# Side-chain replacements in a minibinder against an Xre family regulator

The target is an Xre family transcriptional regulator from Leuconostoc.

Target sequence: MKLGDFLIQKRLAKRMGQNEAADLMKIDRSRLSRIERGTVKIYGDEISKVARVLDISEIELLRIINECQE

Starting minibinder: SELEKLALEFFQAYPEARQIVKEEDYDELDYYLNKFKKLLFRAEDLEYEKNQAEKKGEKEKAKKLEKKIEKIVKKMDKLKNEFIKKVKALQ

Predicted starting complex, target first:
């Protein structure tokens, strides 16, 4: 599973549009879109923001990030 | 919104489909996923543009963007239904 697909699914499970999710995460909408598309890597300082807003375990998110970086 | 609801339905259905079809058919499932994602990303880009137009008071631009989004949502719904039928055929 790609990181972007996982994030999209989690965001949509909370009924969040991309704009709303980006606002809550305090990440630019264009940045979130690029992360979801897989065109940029998520930064370490963004992991806690994303995990908190999407209600995801940081450990699970880190595991998926490590699997997708290759 | 209808966009998020429809997208959720597809993203819930996709992993279930991978559990029930043969690995040789995963490329076909990925074909549908990739097409659906392209439509979703385009619709979300247009939603951002529409929100910006609304903030600027550009009501006619926002209406045109909303119509474009509705057309994409209809395509996404059709694609989701085609995906569901394909999965049943592959079982």

All structures and binding outcomes here are computed predictions, not measurements.

Trial 1. F11K and D45E alter two residues of the starting binder: Phe11, which rests on target Asp5, Ile8 and Gln9, and Asp45, which forms salt bridges with target Arg29 and Arg37. The pair probably impairs binding severely, so the starting design remains the current lead. The variant cannot be placed reliably on the target. Burying a charged lysine in place of an aromatic ring may be costly, though D45E could contribute.

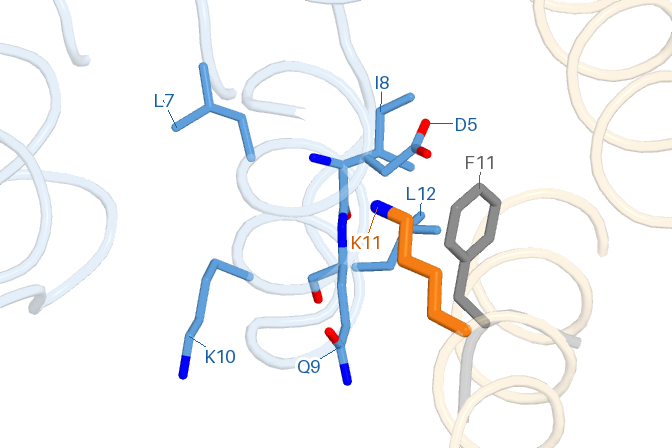
F11K is laid onto the starting design's pose near target Asp5, Ile8, Gln9 and Leu12, with the old side chain gray, the new one orange and target residues blue. Each close-up shows one of several predicted models, with close polar atoms joined by dashes; the text counts only contacts that most of the models share.

Trial 2. K5E changes a lysine with no lasting target contact, while E44N replaces a glutamate that pairs with target Arg11, hydrogen-bonds to Gln18 and lies near Glu36. Predicted binding is higher, and this variant becomes the current lead. Asn44 rests on target Gln18, binder Leu8 gains contact with target Arg15, and Glu5 has no steady partner. Keeping the Gln18 contact while removing repulsion from Glu36 may outweigh the lost salt bridge, but neither replacement is tested alone.

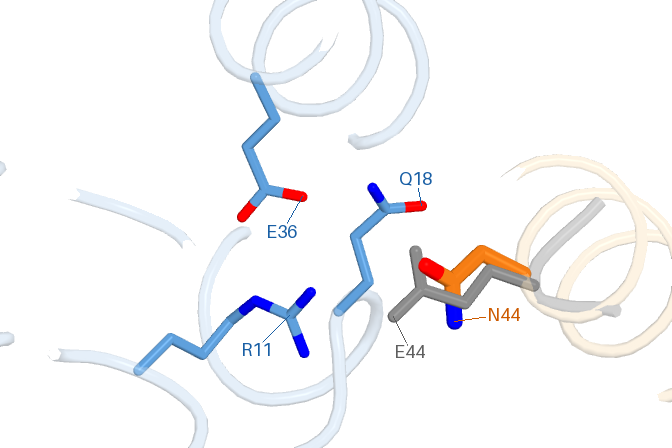
E44N is shown with target Arg11, Gln18 and Glu36.

Trial 3. E4M replaces a first-helix glutamate lying against target Leu12 and Gly17, and N44H replaces the second-helix asparagine touching target Gln18. The predicted outcome is a large loss of affinity. No dependable complex emerges, so contacts cannot show whether the lost charge or the bulkier ring matters more.

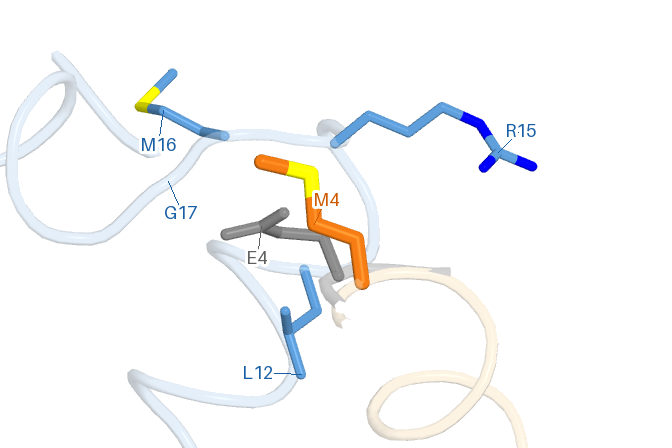
E4M is shown with target Leu12, Arg15, Met16 and Gly17.

Trial 4. A7M and L40Y enlarge binder Ala7, which sits against target Leu12, and binder Leu40, which grazes target Ile8. The result is likely a far poorer binder than the current lead. Its position on the target is uncertain. One or both larger side chains may crowd the surface where the helices meet the target.

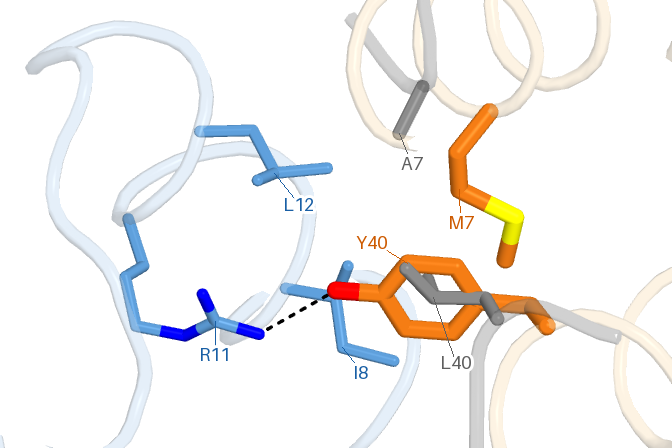
A7M and L40Y are shown with target Ile8, Arg11 and Leu12.

Trial 5. F41Y adds a hydroxyl to the ring contacting target Ile8, Glu36 and Arg37, while D45E lengthens the acid paired with target Arg29 and Arg37. Together they probably impair binding. Glu45 keeps both salt bridges and adds a hydrogen bond to target Ser33, but Tyr41 retains only the Arg37 contact. Losing nonpolar packing on Ile8 plausibly costs more than the hydrogen bond returns.

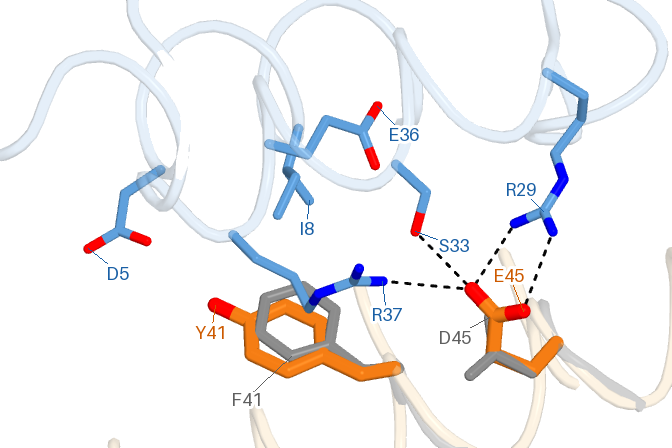
F41Y and D45E are shown with target Ile8, Arg29, Ser33, Glu36 and Arg37.

Trial 6. E4N and F11H both fall in the first helix, where Glu4 meets target Leu12 and Gly17, and Phe11 covers target Asp5 and Ile8. Computed binding is much lower. Asn4 keeps only Leu12, His11 keeps only Ile8, and binder Leu8 loses target Arg15. Both new side chains are smaller, and the thinner packing along this helix may explain the drop.

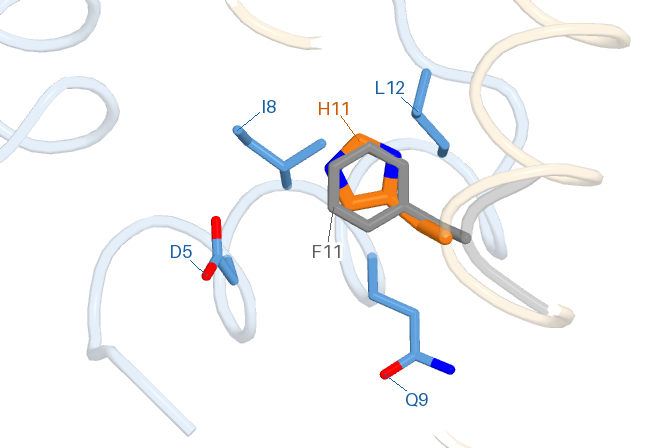
F11H is shown with target Asp5, Ile8, Gln9 and Leu12.

Trial 7. E4Q neutralizes the glutamate beside target Leu12 and Gly17, and N44S shortens the residue resting on target Gln18. A large loss of affinity is predicted. Gln4 holds only Leu12, and Ser44 merely brushes target Gln18 and Arg29. Target Arg15 gains a salt bridge with binder Glu5 but loses contact with binder Leu8. The new charge pair apparently cannot offset the lost packing.

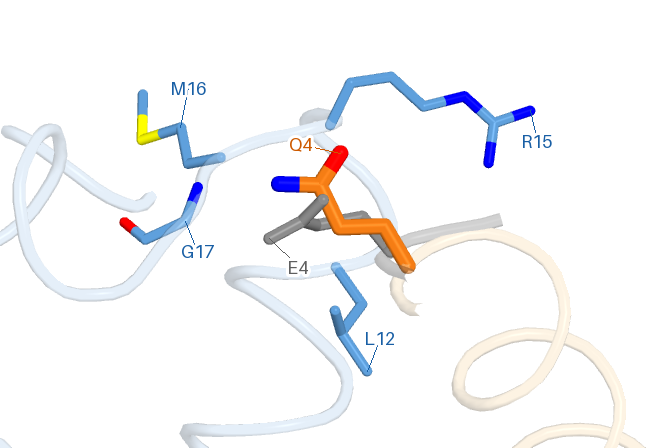
E4Q is shown with target Leu12, Arg15, Met16 and Gly17.

Trial 8. F11L puts a branched side chain in place of the ring on target Asp5 and Ile8, and D45E extends the acid bridging target Arg29 and Arg37. This variant likely binds far more weakly than the current lead. No reliable bound arrangement is found. Since Glu45 preserves its salt bridges in trial 5, suspicion falls on leucine, which is hydrophobic but lacks phenylalanine's broad face.

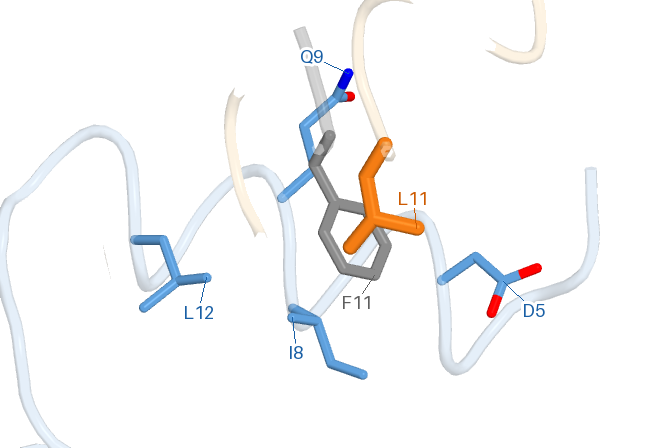
F11L is shown with target Asp5, Ile8, Gln9 and Leu12.

Trial 9. F41E replaces the ring lying on target Ile8, Glu36 and Arg37, while E47Y changes a residue just within reach of target Asn19. These replacements probably weaken binding greatly. Glu41 contacts only target Arg37, binder Asp45 loses its salt bridge to that arginine, and Tyr47 still hardly reaches Asn19. A carboxylate seems ill suited to a site between nonpolar Ile8 and acidic Glu36.

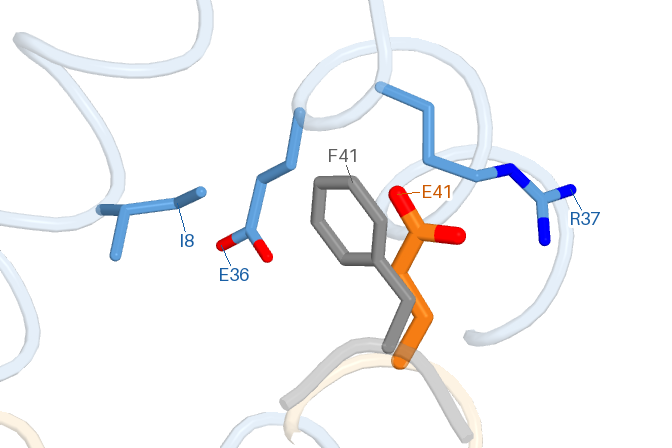
F41E is shown with target Ile8, Glu36 and Arg37.

Trial 10. F11L and N44H change the phenylalanine on target Asp5 and Ile8 and the asparagine on target Gln18. Modelled binding is much lower. There is no trustworthy complex to inspect. Each replacement has already appeared in another poorly ranked pair, so either or both could be responsible.

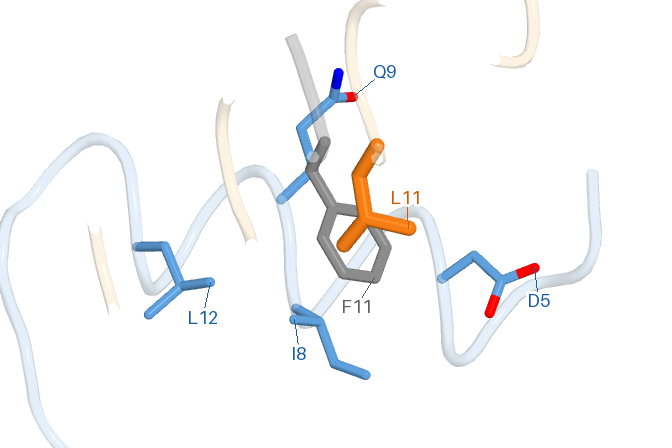
F11L is shown among target Asp5, Ile8, Gln9 and Leu12.

Trial 11. L6V in the first helix and E66D in the third shorten two binder residues that make no consistent target contact. The prediction is a gain of affinity, and both join K5E and E44N in the current lead. Neither Val6 nor Asp66 engages the target steadily, so the contacts do not explain the gain.

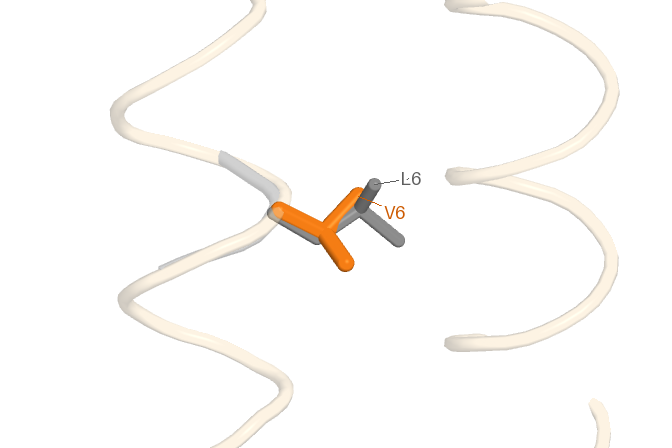
L6V is shown, with no target residue close enough to draw.

Trial 12. E4D shortens the acid against target Leu12 and Gly17, and N44W puts a large ring at the position touching target Gln18. The variant is likely a poorer binder than the current lead. Asp4 keeps only Leu12, while Trp44 leaves Gln18 for target Ile8, Arg11 and Leu12. Binder Ala7 loses Leu12, and binder Glu47 loses a backbone hydrogen bond to target Asn19. Tryptophan may make its contacts at its neighbors' expense, although E4D could share the blame.

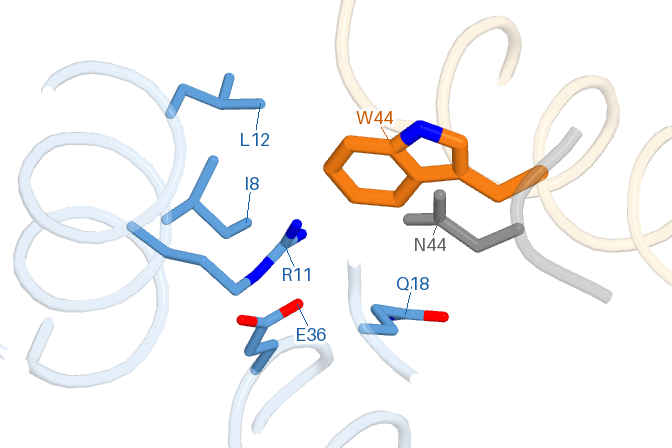
N44W is shown with target Ile8, Arg11, Leu12, Gln18 and Glu36.

Trial 13. E5M removes a glutamate that now forms a salt bridge with target Arg15, and K37R replaces a lysine paired with target Asp5 near target Lys2. The combination probably impairs binding. Met5 has no stable target contact. Binder Arg37 keeps the Asp5 bridge and hydrogen-bonds to the backbone of the target's Arg37, but remains near the like-charged Lys2. Although binder Leu40 also gains packing on target Ile8, losing the Arg15 bridge may matter more.

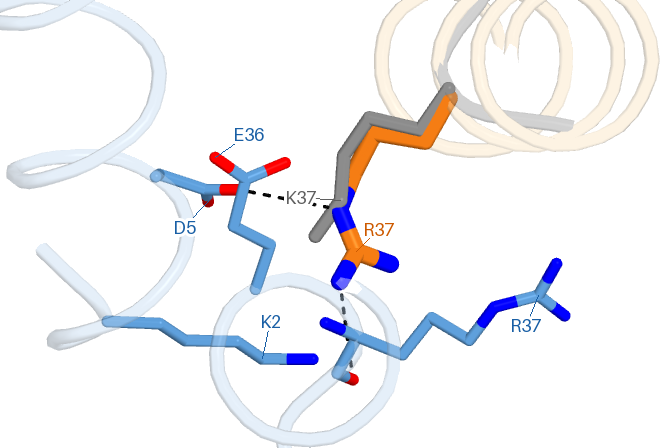
K37R is shown with target Lys2, Asp5, Glu36 and Arg37.

Trial 14. A7R replaces the alanine against target Leu12, and Y48G removes the ring resting on target Arg29. Expected binding is far lower. The binder finds no convincing placement. Arginine may be too large and charged to sit against Leu12, while glycine gives up the Arg29 contact and may loosen the second helix.

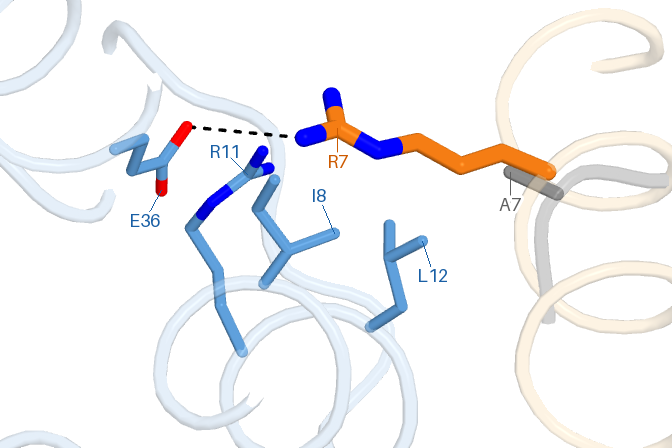
A7R is shown with target Ile8, Arg11, Leu12 and Glu36.

Trial 15. A7G and L8A trim binder Ala7, which touches target Leu12, and binder Leu8, which touches target Leu12, Ala13 and Arg15. A gain of affinity is predicted, and both enter the current lead. Gly7 only skims Leu12, while Ala8 keeps Leu12 and Arg15. Binder Glu4 gains packing on target Arg15, binder Leu40 settles on target Ile8, and binder Phe11 adds a backbone hydrogen bond to target Gln9. Less bulk may let the helices seat more closely.

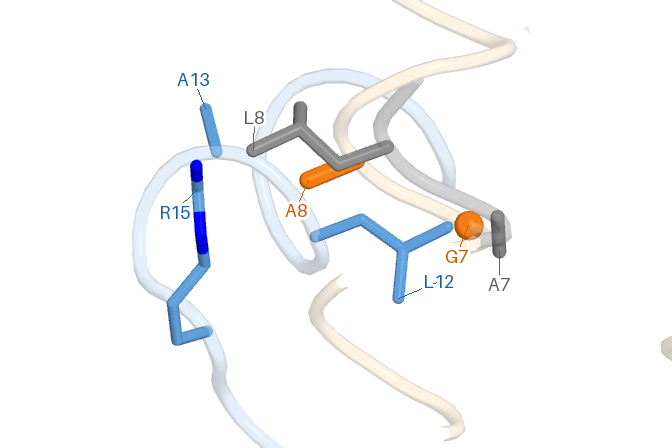
A7G and L8A are shown with target Leu12, Ala13 and Arg15.

Trial 16. V21L changes a loop residue without a regular target partner, and N51Q lengthens a second-helix residue that grazes target Asn19. Binding is likely on par with the current lead, so neither replacement is kept. Gln51 now rests against Asn19, while Leu21 stays unengaged. This extra peripheral contact seems to add little.

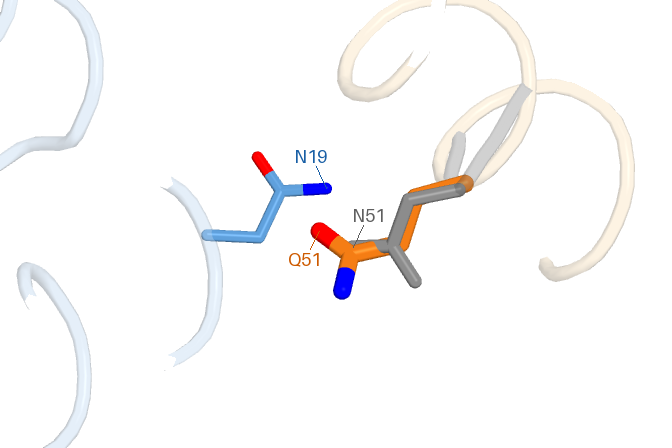
N51Q is shown with target Asn19.

The best design overall carries K5E, L6V, A7G, L8A, E44N and E66D, and is predicted to bind far better than the start, with a confidently modelled interface.

Final sequence: SELEEVGAEFFQAYPEARQIVKEEDYDELDYYLNKFKKLLFRANDLEYEKNQAEKKGEKEKAKKLDKKIEKIVKKMDKLKNEFIKKVKALQ

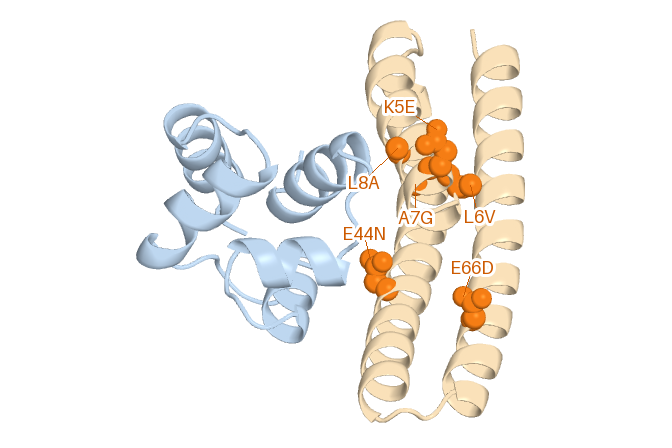
The final complex is shown with the target pale blue, the binder pale orange and side chains that differ from the start as orange spheres.

Because every trial pairs two replacements, preferences at single positions remain inferences. The predictions favor a binder that covers target Ile8 and Leu12, using phenylalanine at positions 11 and 41, leucine at 40, and small residues at 7 and 8. Around this nonpolar center they favor complementary charges: binder Glu5 for target Arg15, binder Lys37 for target Asp5, and binder Asp45 for target Arg29 and Arg37. Binder Glu4 lies along target Leu12 and Arg15 to Gly17, the neutral binder Asn44 meets target Gln18, and binder Tyr48 rests on target Arg29.

The predictions disfavor added bulk at binder positions 7, 40 and 44, a side chain at 44 too short to pack on target Gln18, smaller or more polar substitutes for either phenylalanine, and giving up Glu4, Glu5 or Tyr48. They also disfavor buying a new contact at the cost of established packing.